Biochemist: What is the target?

Structural biologist: A DRBM domain-containing protein from Fibularhizoctonia psychrophila, possibly just one domain of it. The site combines strand residues Y38, N42, L43, Y44 and E46, helical F4, I65, A66 and R68 to G70, and loop residues K40, D41, K71 and L72.

Biochemist: Here is the target sequence: MSTFRIQLNNYIQDIYRVNDAVTYTQKQIGNVWKVKCYIKDNLYGEATSPTVAEAKENAAEQALIAHRAGKL

The starting binder is a nanobody, numbered sequentially along its chain: EVQLQASGGGLVQAGGSLRLSCAASGRTDSIYAMAWFRQAPGKEREFVTAIRWSNGEESYTDSVKGRFTISRDNAKNTVYLEMNSLKPEDTAVYYCATVEQWPLAGGKRYFFKLYWGQGTQVTVSS

A model of the two together, with the target as the first chain:
């Protein structure tokens, strides 16, 4: 079972054919991490979780779904 | 916040037709696209179709092309999914979604944020 981060990278590479279109930022806020997921400099996902890994997965899932729904 | 109300699901025989609707209410002035997803038991939610709100451009997953049609009524902030030639493999909970477009600071970048509606069950019997 592939992670959402991997699924998002594969999906975006098929569209844009570049290696670095997906980027993440992270920031610790108290006991949790906030992660934002960008595709070509637009924000598509954000999530907060006790771990960076979980927050990245949730942000990537949100971004994958939002880009699919808005892609035409 | 935008709110999405999906309706029109039901039980239908294979080869039959259904029409789903999804009405957006509340904050609707940032809608960029509306879409339908579906989730069959034990499977991940998958994309079905979407429509760009500004110009009406449509997209479809391959398995529904020629059978499903998305349309919109901008005056009612409503999207429709017309499903024809239904097959048992179309059985799923169908979810409406909207993507909103919000400018970020500086005005050159955007936040494309997804919102989910409630699901409506479609069951196609053989």
């Amino acid at each position: 079972m592939s992670t959402f981060r991997i699924q998002l990278n594969n999906y975006i590479q098929d569209i844009y054919r570049v290696n670095d279109a997906v980027t993440y930022t992270q920031k610790q806020i108290g006991n949790v991490w906030k992660v934002k997921c960008y595709i070509k400099d637009n924000l598509y996902g954000e999530a907060t979780s006790p771990t960076v890994a979980e927050a990245k997965e949730n942000a990537a899932e949100q971004a994958l779904i939002a880009h699919r729904a808005g892609k035409l | 916040e935008v709110q999405l109300q999906a309706s029109g699901g039901g039980l239908v025989q294979a080869g039959g037709s259904l029409r789903l609707s999804c009405a957006a209410s509340g904050r609707t002035d940032s809608i960029y696209a509306m879409a339908w997803f579906r989730q069959a038991p034990g499977k991940e939610r998958e994309f079905v179709t979407a429509i760009r709100w500004s110009n009406g451009e449509e997209s479809y997953t391959d398995s529904v092309k020629g059978r499903f049609t998305i349309s919109r009524d901008n005056a009612k902030n409503t999207v429709y999914l017309e499903m024809n030639s239904l097959k048992p493999e179309d059985t799923a909970v169908y979810y409406c979604a909207t993507v909103e477009q919000w400018p970020l600071a500086g005005g050159k970048r955007y936040f494309f944020k997804l919102y989910w509606g409630q699901g409506t069950q479609v069951t196609v019997s053989s």

Structural biologist: Every structure and binding outcome here is a prediction from modelled complexes, not a measurement. Mutations are in the binder, and each trial is built on and compared with the running best.

Biochemist: Trial 1 makes L104W and F112M in CDR3. What happens?

Structural biologist: The calculation strongly disfavors them. F112 lay against the target's N42 and Y44, with a backbone hydrogen bond to L43, which L104 only grazed. The variant has no reliable pose, so neither mutation can be singled out.

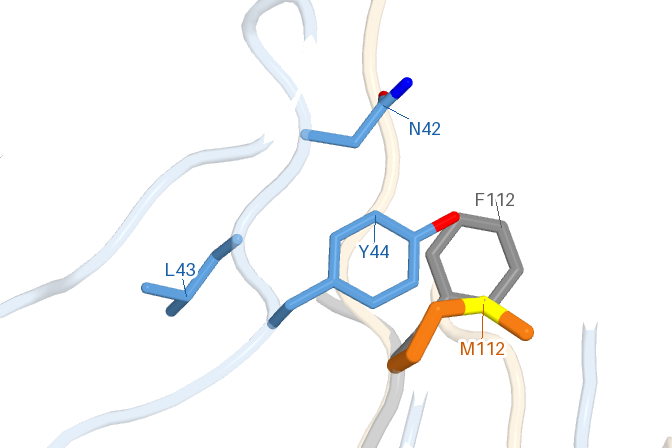
F112M beside target N42, L43 and Y44, with the old side chain gray, the new one orange and the target's residues blue. These views use one predicted model apiece and draw its polar contacts as dashes; some don't hold up in repeat predictions, and the text doesn't count them.

Biochemist: Trial 2 combines Y32F in CDR1 with R109K, F111Q and F112R.

Structural biologist: The modelled interaction gets much weaker. Y32 touched target G70, R109 met D41, and F111 covered L43 and E46. Removing both CDR3 rings may cost nonpolar contact, but the new placement is too uncertain to tell.

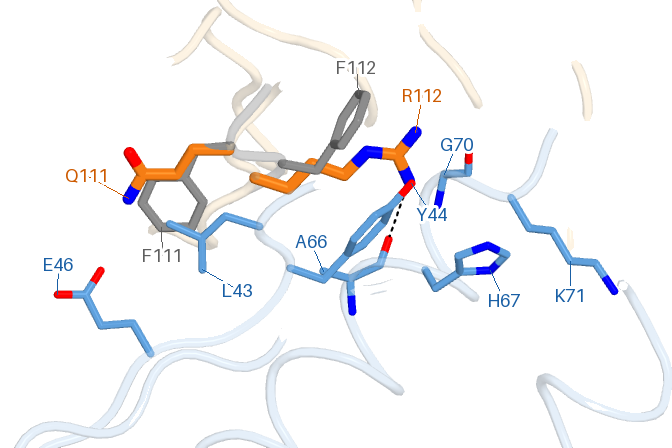
F112R and F111Q with target residues including L43, Y44 and E46.

Biochemist: Trial 3 pairs E58T in CDR2 with F111R.

Structural biologist: This is favored and becomes the running best. R111 keeps the contact with target L43 and adds a salt bridge to E46, as suits a long chain with a positive tip. Position 58 skims target L72 either way, and binder V99 loses A66. The bridge is a plausible cause, though this trial cannot separate the mutations.

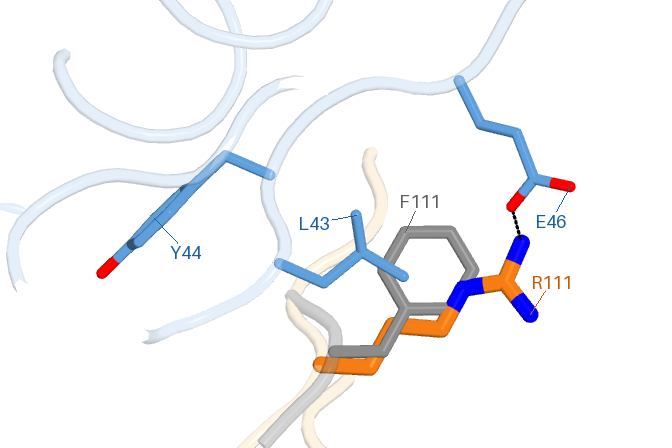
F111R beside target L43, Y44 and E46.

Biochemist: Trial 4 has Y32N, E57R, S59T and Y110S.

Structural biologist: Predicted binding drops sharply. N32 loosens from target G70 and R57 from L72, while T59 moves against L72. S110 retains the hydrogen bonds to N42 and L43, which use its backbone. The loosened contacts may explain the loss.

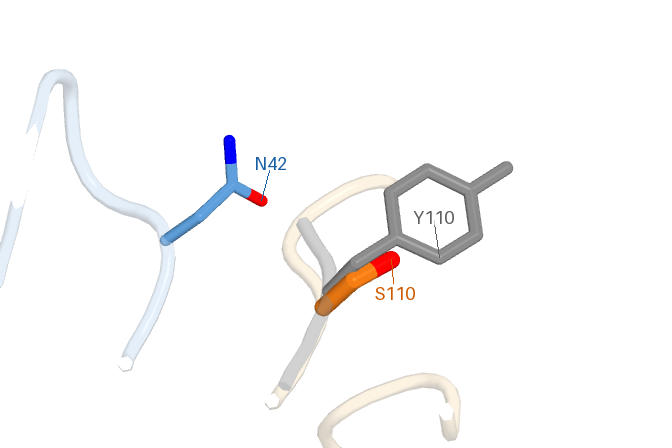
Y110S beside target N42.

Biochemist: What about Y32H, R52Q, V99F and Y110T in trial 5?

Structural biologist: They are heavily disfavored. R52, in CDR2, touched target L72 and hydrogen-bonded to its backbone, and V99, in CDR3, sat against A69. Glutamine may fall short or phenylalanine crowd the helix, but no dependable complex emerges to check.

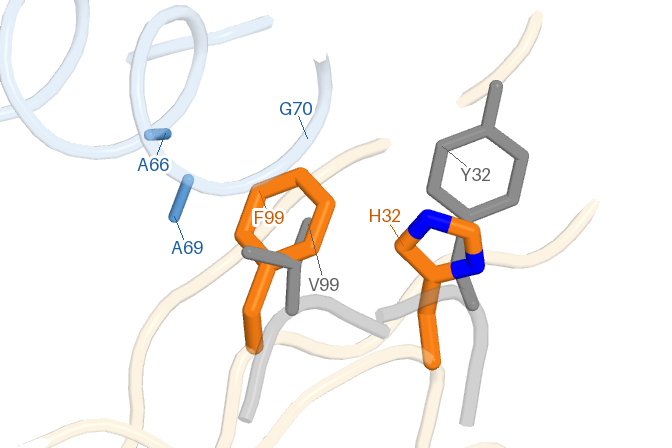
V99F and Y32H near target A66, A69 and G70.

Biochemist: Trial 6 brings D29S, R109K, Y110W and R111I.

Structural biologist: The modelled interaction is essentially unchanged, so the running best stays. Position 29 remains off the target, K109 still meets D41, and W110 keeps its backbone bonds. I111 holds L43 without the E46 bridge, and binder V99 loses A69. The bridge appears dispensable in this combination.

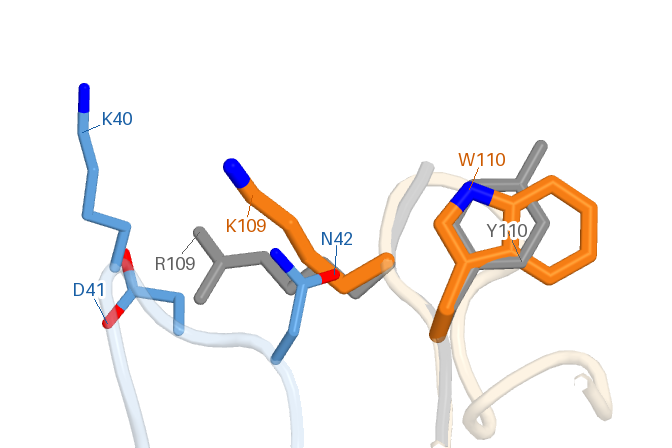
Y110W and R109K near target K40, D41 and N42.

Biochemist: Trial 7 is K108R with F112Y.

Structural biologist: The calculation has no real preference, and neither is kept here. Position 108 makes no lasting contact. Y112 reproduces phenylalanine's contacts with target N42, L43 and Y44, so the added hydroxyl seems tolerated.

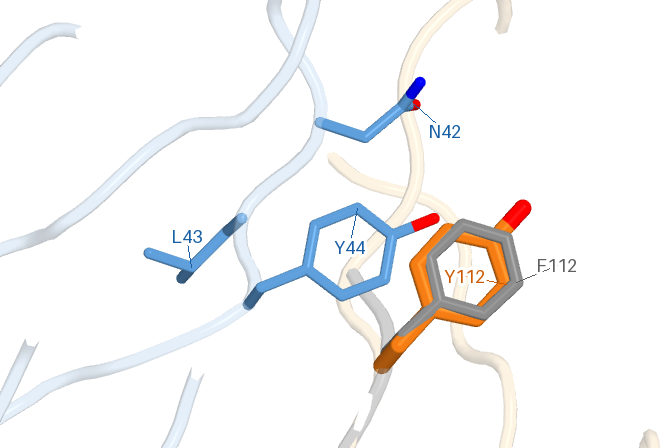
F112Y beside target N42, L43 and Y44.

Biochemist: Trial 8 is Y32S alone.

Structural biologist: The modelled interaction weakens greatly. Serine loses target G70, and a new contact between binder L104 and target L43 does not compensate. Glycine leaves the helix surface exposed, and covering it probably takes a large side chain.

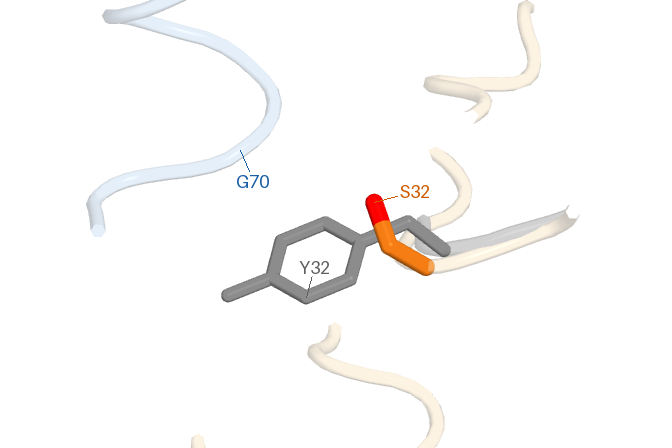
Y32S near target G70.

Biochemist: Trial 9 reverses an earlier mutation with R111F.

Structural biologist: That is disfavored. The ring touches target L43 and E46 but cannot form the salt bridge, and binder A50 loses A69. Since T58 stays, this isolates an advantage for arginine over phenylalanine.

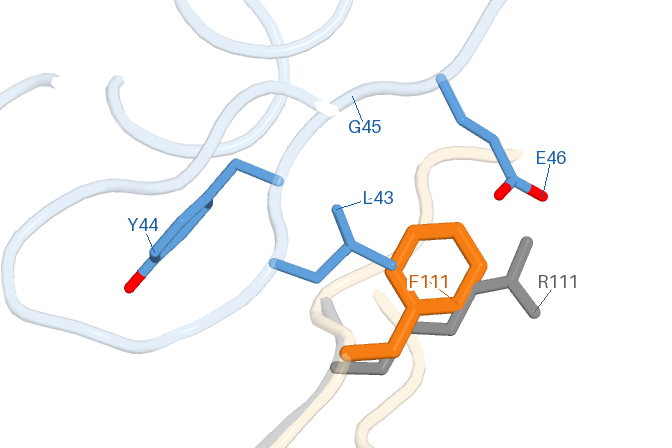
R111F beside target L43, Y44, G45 and E46.

Biochemist: Trial 10 makes T58S and R109E.

Structural biologist: The calculation disfavors them by a wide margin. T58 hardly reached target L72, whereas R109 rested against D41. Glutamate could repel that aspartate, though with paired mutations and no trustworthy pose this is only an inference.

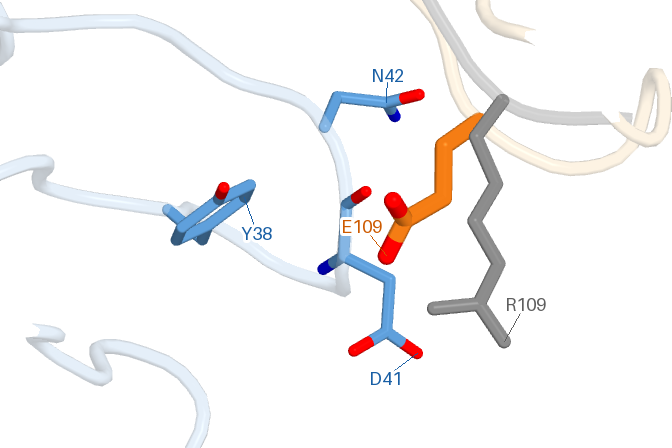
R109E near target Y38, D41 and N42, with the variant laid onto the earlier design's pose.

Biochemist: And A50D with Y110L in trial 11?

Structural biologist: Predicted binding is much weaker. L110 preserves the backbone bonds, and binder L104 gains target L43. D50, in CDR2, still lies against A69, whose methyl group offers a charge no partner. I suspect that mismatch, but it is not isolated.

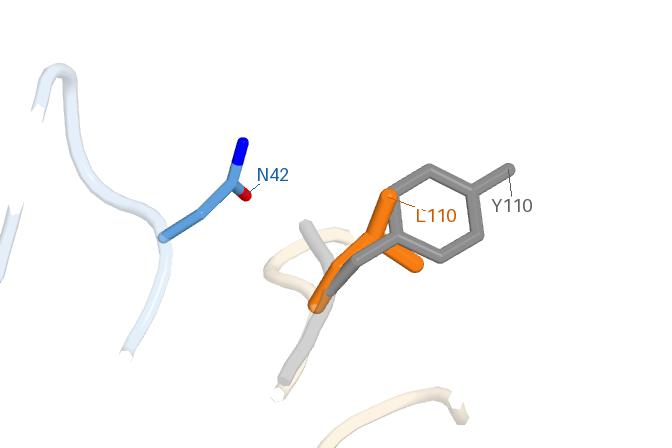
Y110L beside target N42.

Biochemist: Trial 12 is R111L.

Structural biologist: It is strongly disfavored. Leucine keeps target L43 and loses the E46 bridge. Yet isoleucine lost it without a net penalty in trial 6. Shape or the accompanying mutations may matter; the contacts do not explain the difference.

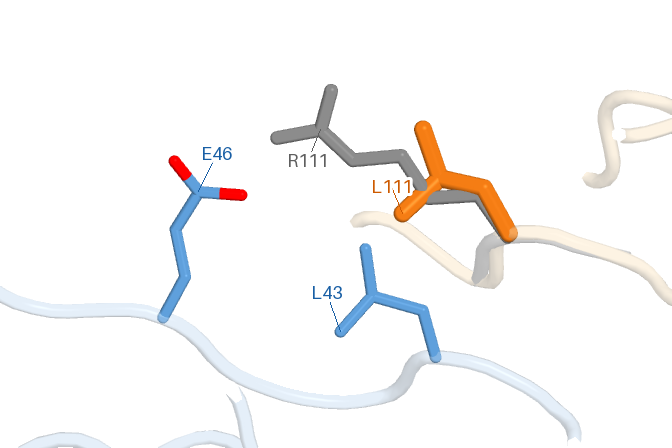
R111L beside target L43 and E46.

Biochemist: Trial 13 combines A33M, N55D, K108R and F112Y.

Structural biologist: The modelled interaction gets stronger, and all of them enter the running best. In CDR1, A33 only brushed target A69 and G70, whereas M33 reaches G70 and L72. Binder S59 gains a hydrogen bond to K71's backbone, while Y32 leaves G70, and A50 and V99 slip from A69. D55 and R108 make no lasting contact, and Y112 keeps the old ones. K108R with F112Y was neutral earlier, so methionine's flexible, nonpolar reach is the likeliest cause, though N55D could contribute.

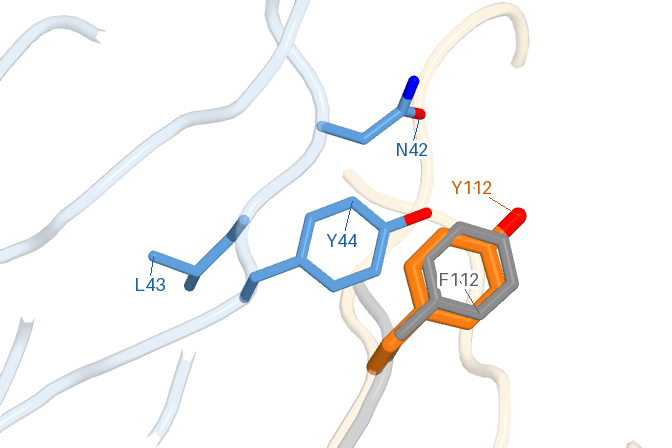
F112Y with target N42, L43 and Y44.

Biochemist: Trial 14 tries S59G, L104Y, R109K and Y110R.

Structural biologist: Predicted binding falls steeply. G59 loses the K71 bond and most contact with L72. K109 touches target D41 but lacks the salt bridge R109 makes in the running best. R110 keeps its backbone bonds. Y104 gains target Y38 and V99 regains A66, but binder F47 loses R68 and L114 loses A66. The losses presumably outweigh the gains.

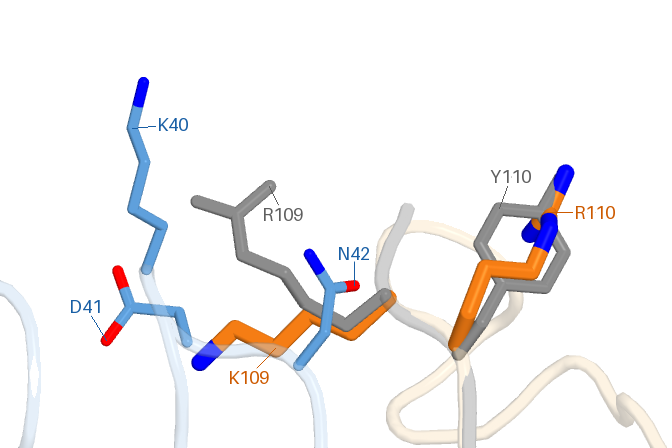
Y110R and R109K near target K40, D41 and N42.

Biochemist: Trial 15 is K113H, in CDR3.

Structural biologist: The calculation disfavors it heavily, and the binder cannot be placed with confidence. K113 had no persistent target contact, so contacts offer no explanation. It might support the loop's shape.

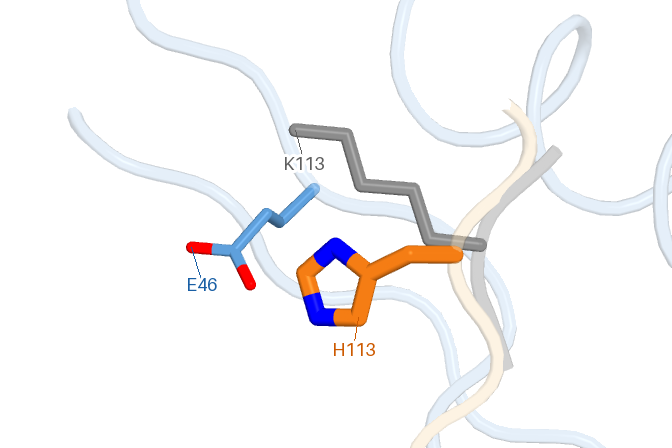
K113H near target E46.

Biochemist: Trial 16 pairs S59V and V99A.

Structural biologist: The modelled interaction becomes far weaker, with no credible pose. Valine lacks the hydroxyl that may supply S59's bond to target K71, and alanine shortens a residue already scarcely reaching A66 and A69. Either could be responsible.

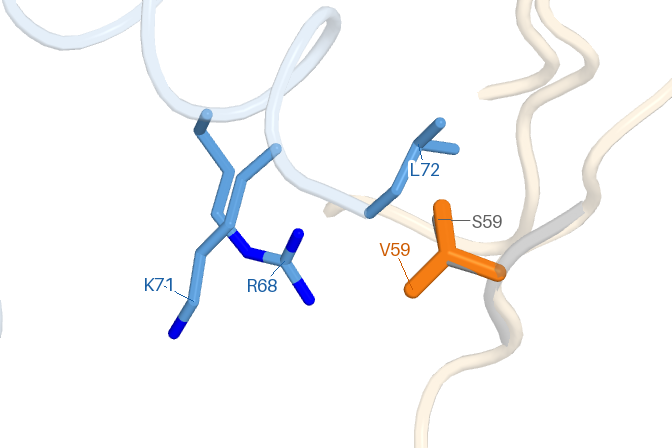
S59V near target R68, K71 and L72, with the variant laid onto the earlier design's pose.

Biochemist: What does A35D do in trial 17?

Structural biologist: It is strongly disfavored. A35, in CDR1, sat at the edge of target A69. With aspartate the binder adopts a different pose, where D35 grazes target N31. The original nonpolar face probably accommodates that charge poorly.

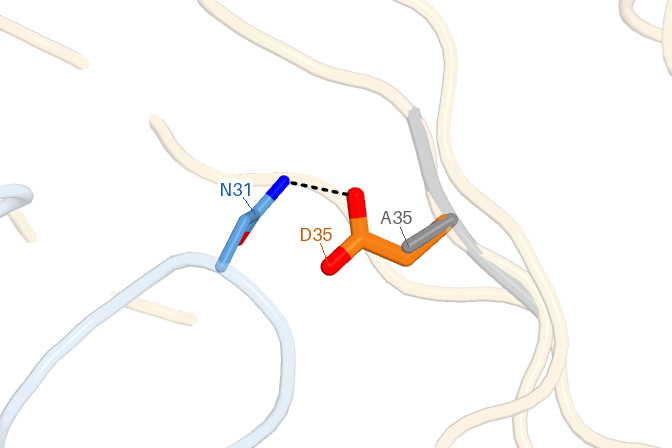
A35D near target N31, with the old binder laid onto the new pose.

Biochemist: Trial 18 is V99L.

Structural biologist: The calculation favors it, and it joins the running best. Valine only skirted target A66 and A69, while leucine settles against A66. Its extra reach likely fills a gap beside that small residue.

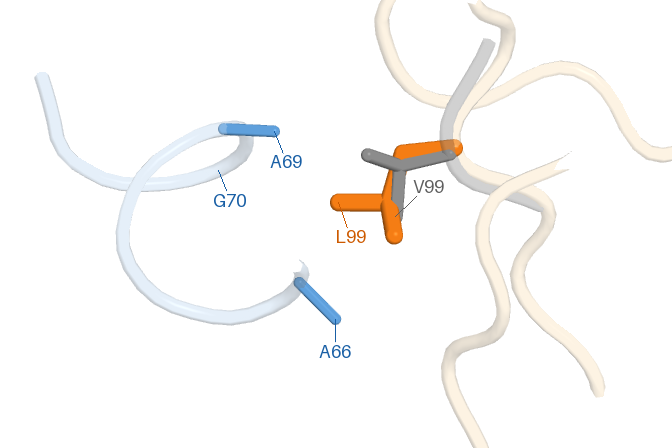
V99L beside target A66, A69 and G70.

Biochemist: Which design is best overall?

Structural biologist: That one, carrying A33M, N55D, E58T, V99L, K108R, F111R and F112Y. Its predicted binding is much stronger than the start's, and its modelled interface is confident.

Its sequence is: EVQLQASGGGLVQAGGSLRLSCAASGRTDSIYMMAWFRQAPGKEREFVTAIRWSDGETSYTDSVKGRFTISRDNAKNTVYLEMNSLKPEDTAVYYCATLEQWPLAGGRRYRYKLYWGQGTQVTVSS

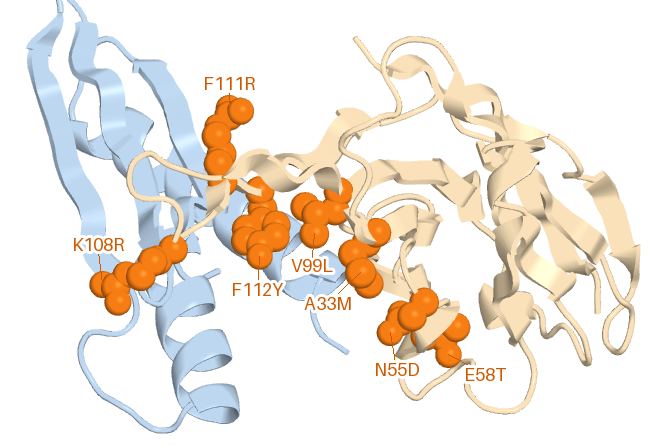
The whole final complex, with the target pale blue, the binder pale orange and side chains that differ from the start as orange spheres.

Biochemist: So what does this target want from a binder?

Structural biologist: The predictions favor nonpolar cover for the target's I65 to G70 stretch, supplied by binder M33, L99 and L114 and framework F37, F47 and W116. Binder M33, R52, E57 and S59 surround target L72, with S59 also bonding to K71's backbone.

Along the target's strand, they favor backbone pairing from binder positions 110 and 112 to L43, with phenylalanine or tyrosine at 112 against N42 and Y44. Arginine at 111 suits target E46, and arginine at 109 suits D41, though the latter is never tested alone.

They argue against aspartate at binder position 35, serine at 32, leucine or phenylalanine at 111, and histidine at 113. Acids at 50 or 109 and replacements for S59 also look unfavorable, but those appear only alongside other mutations.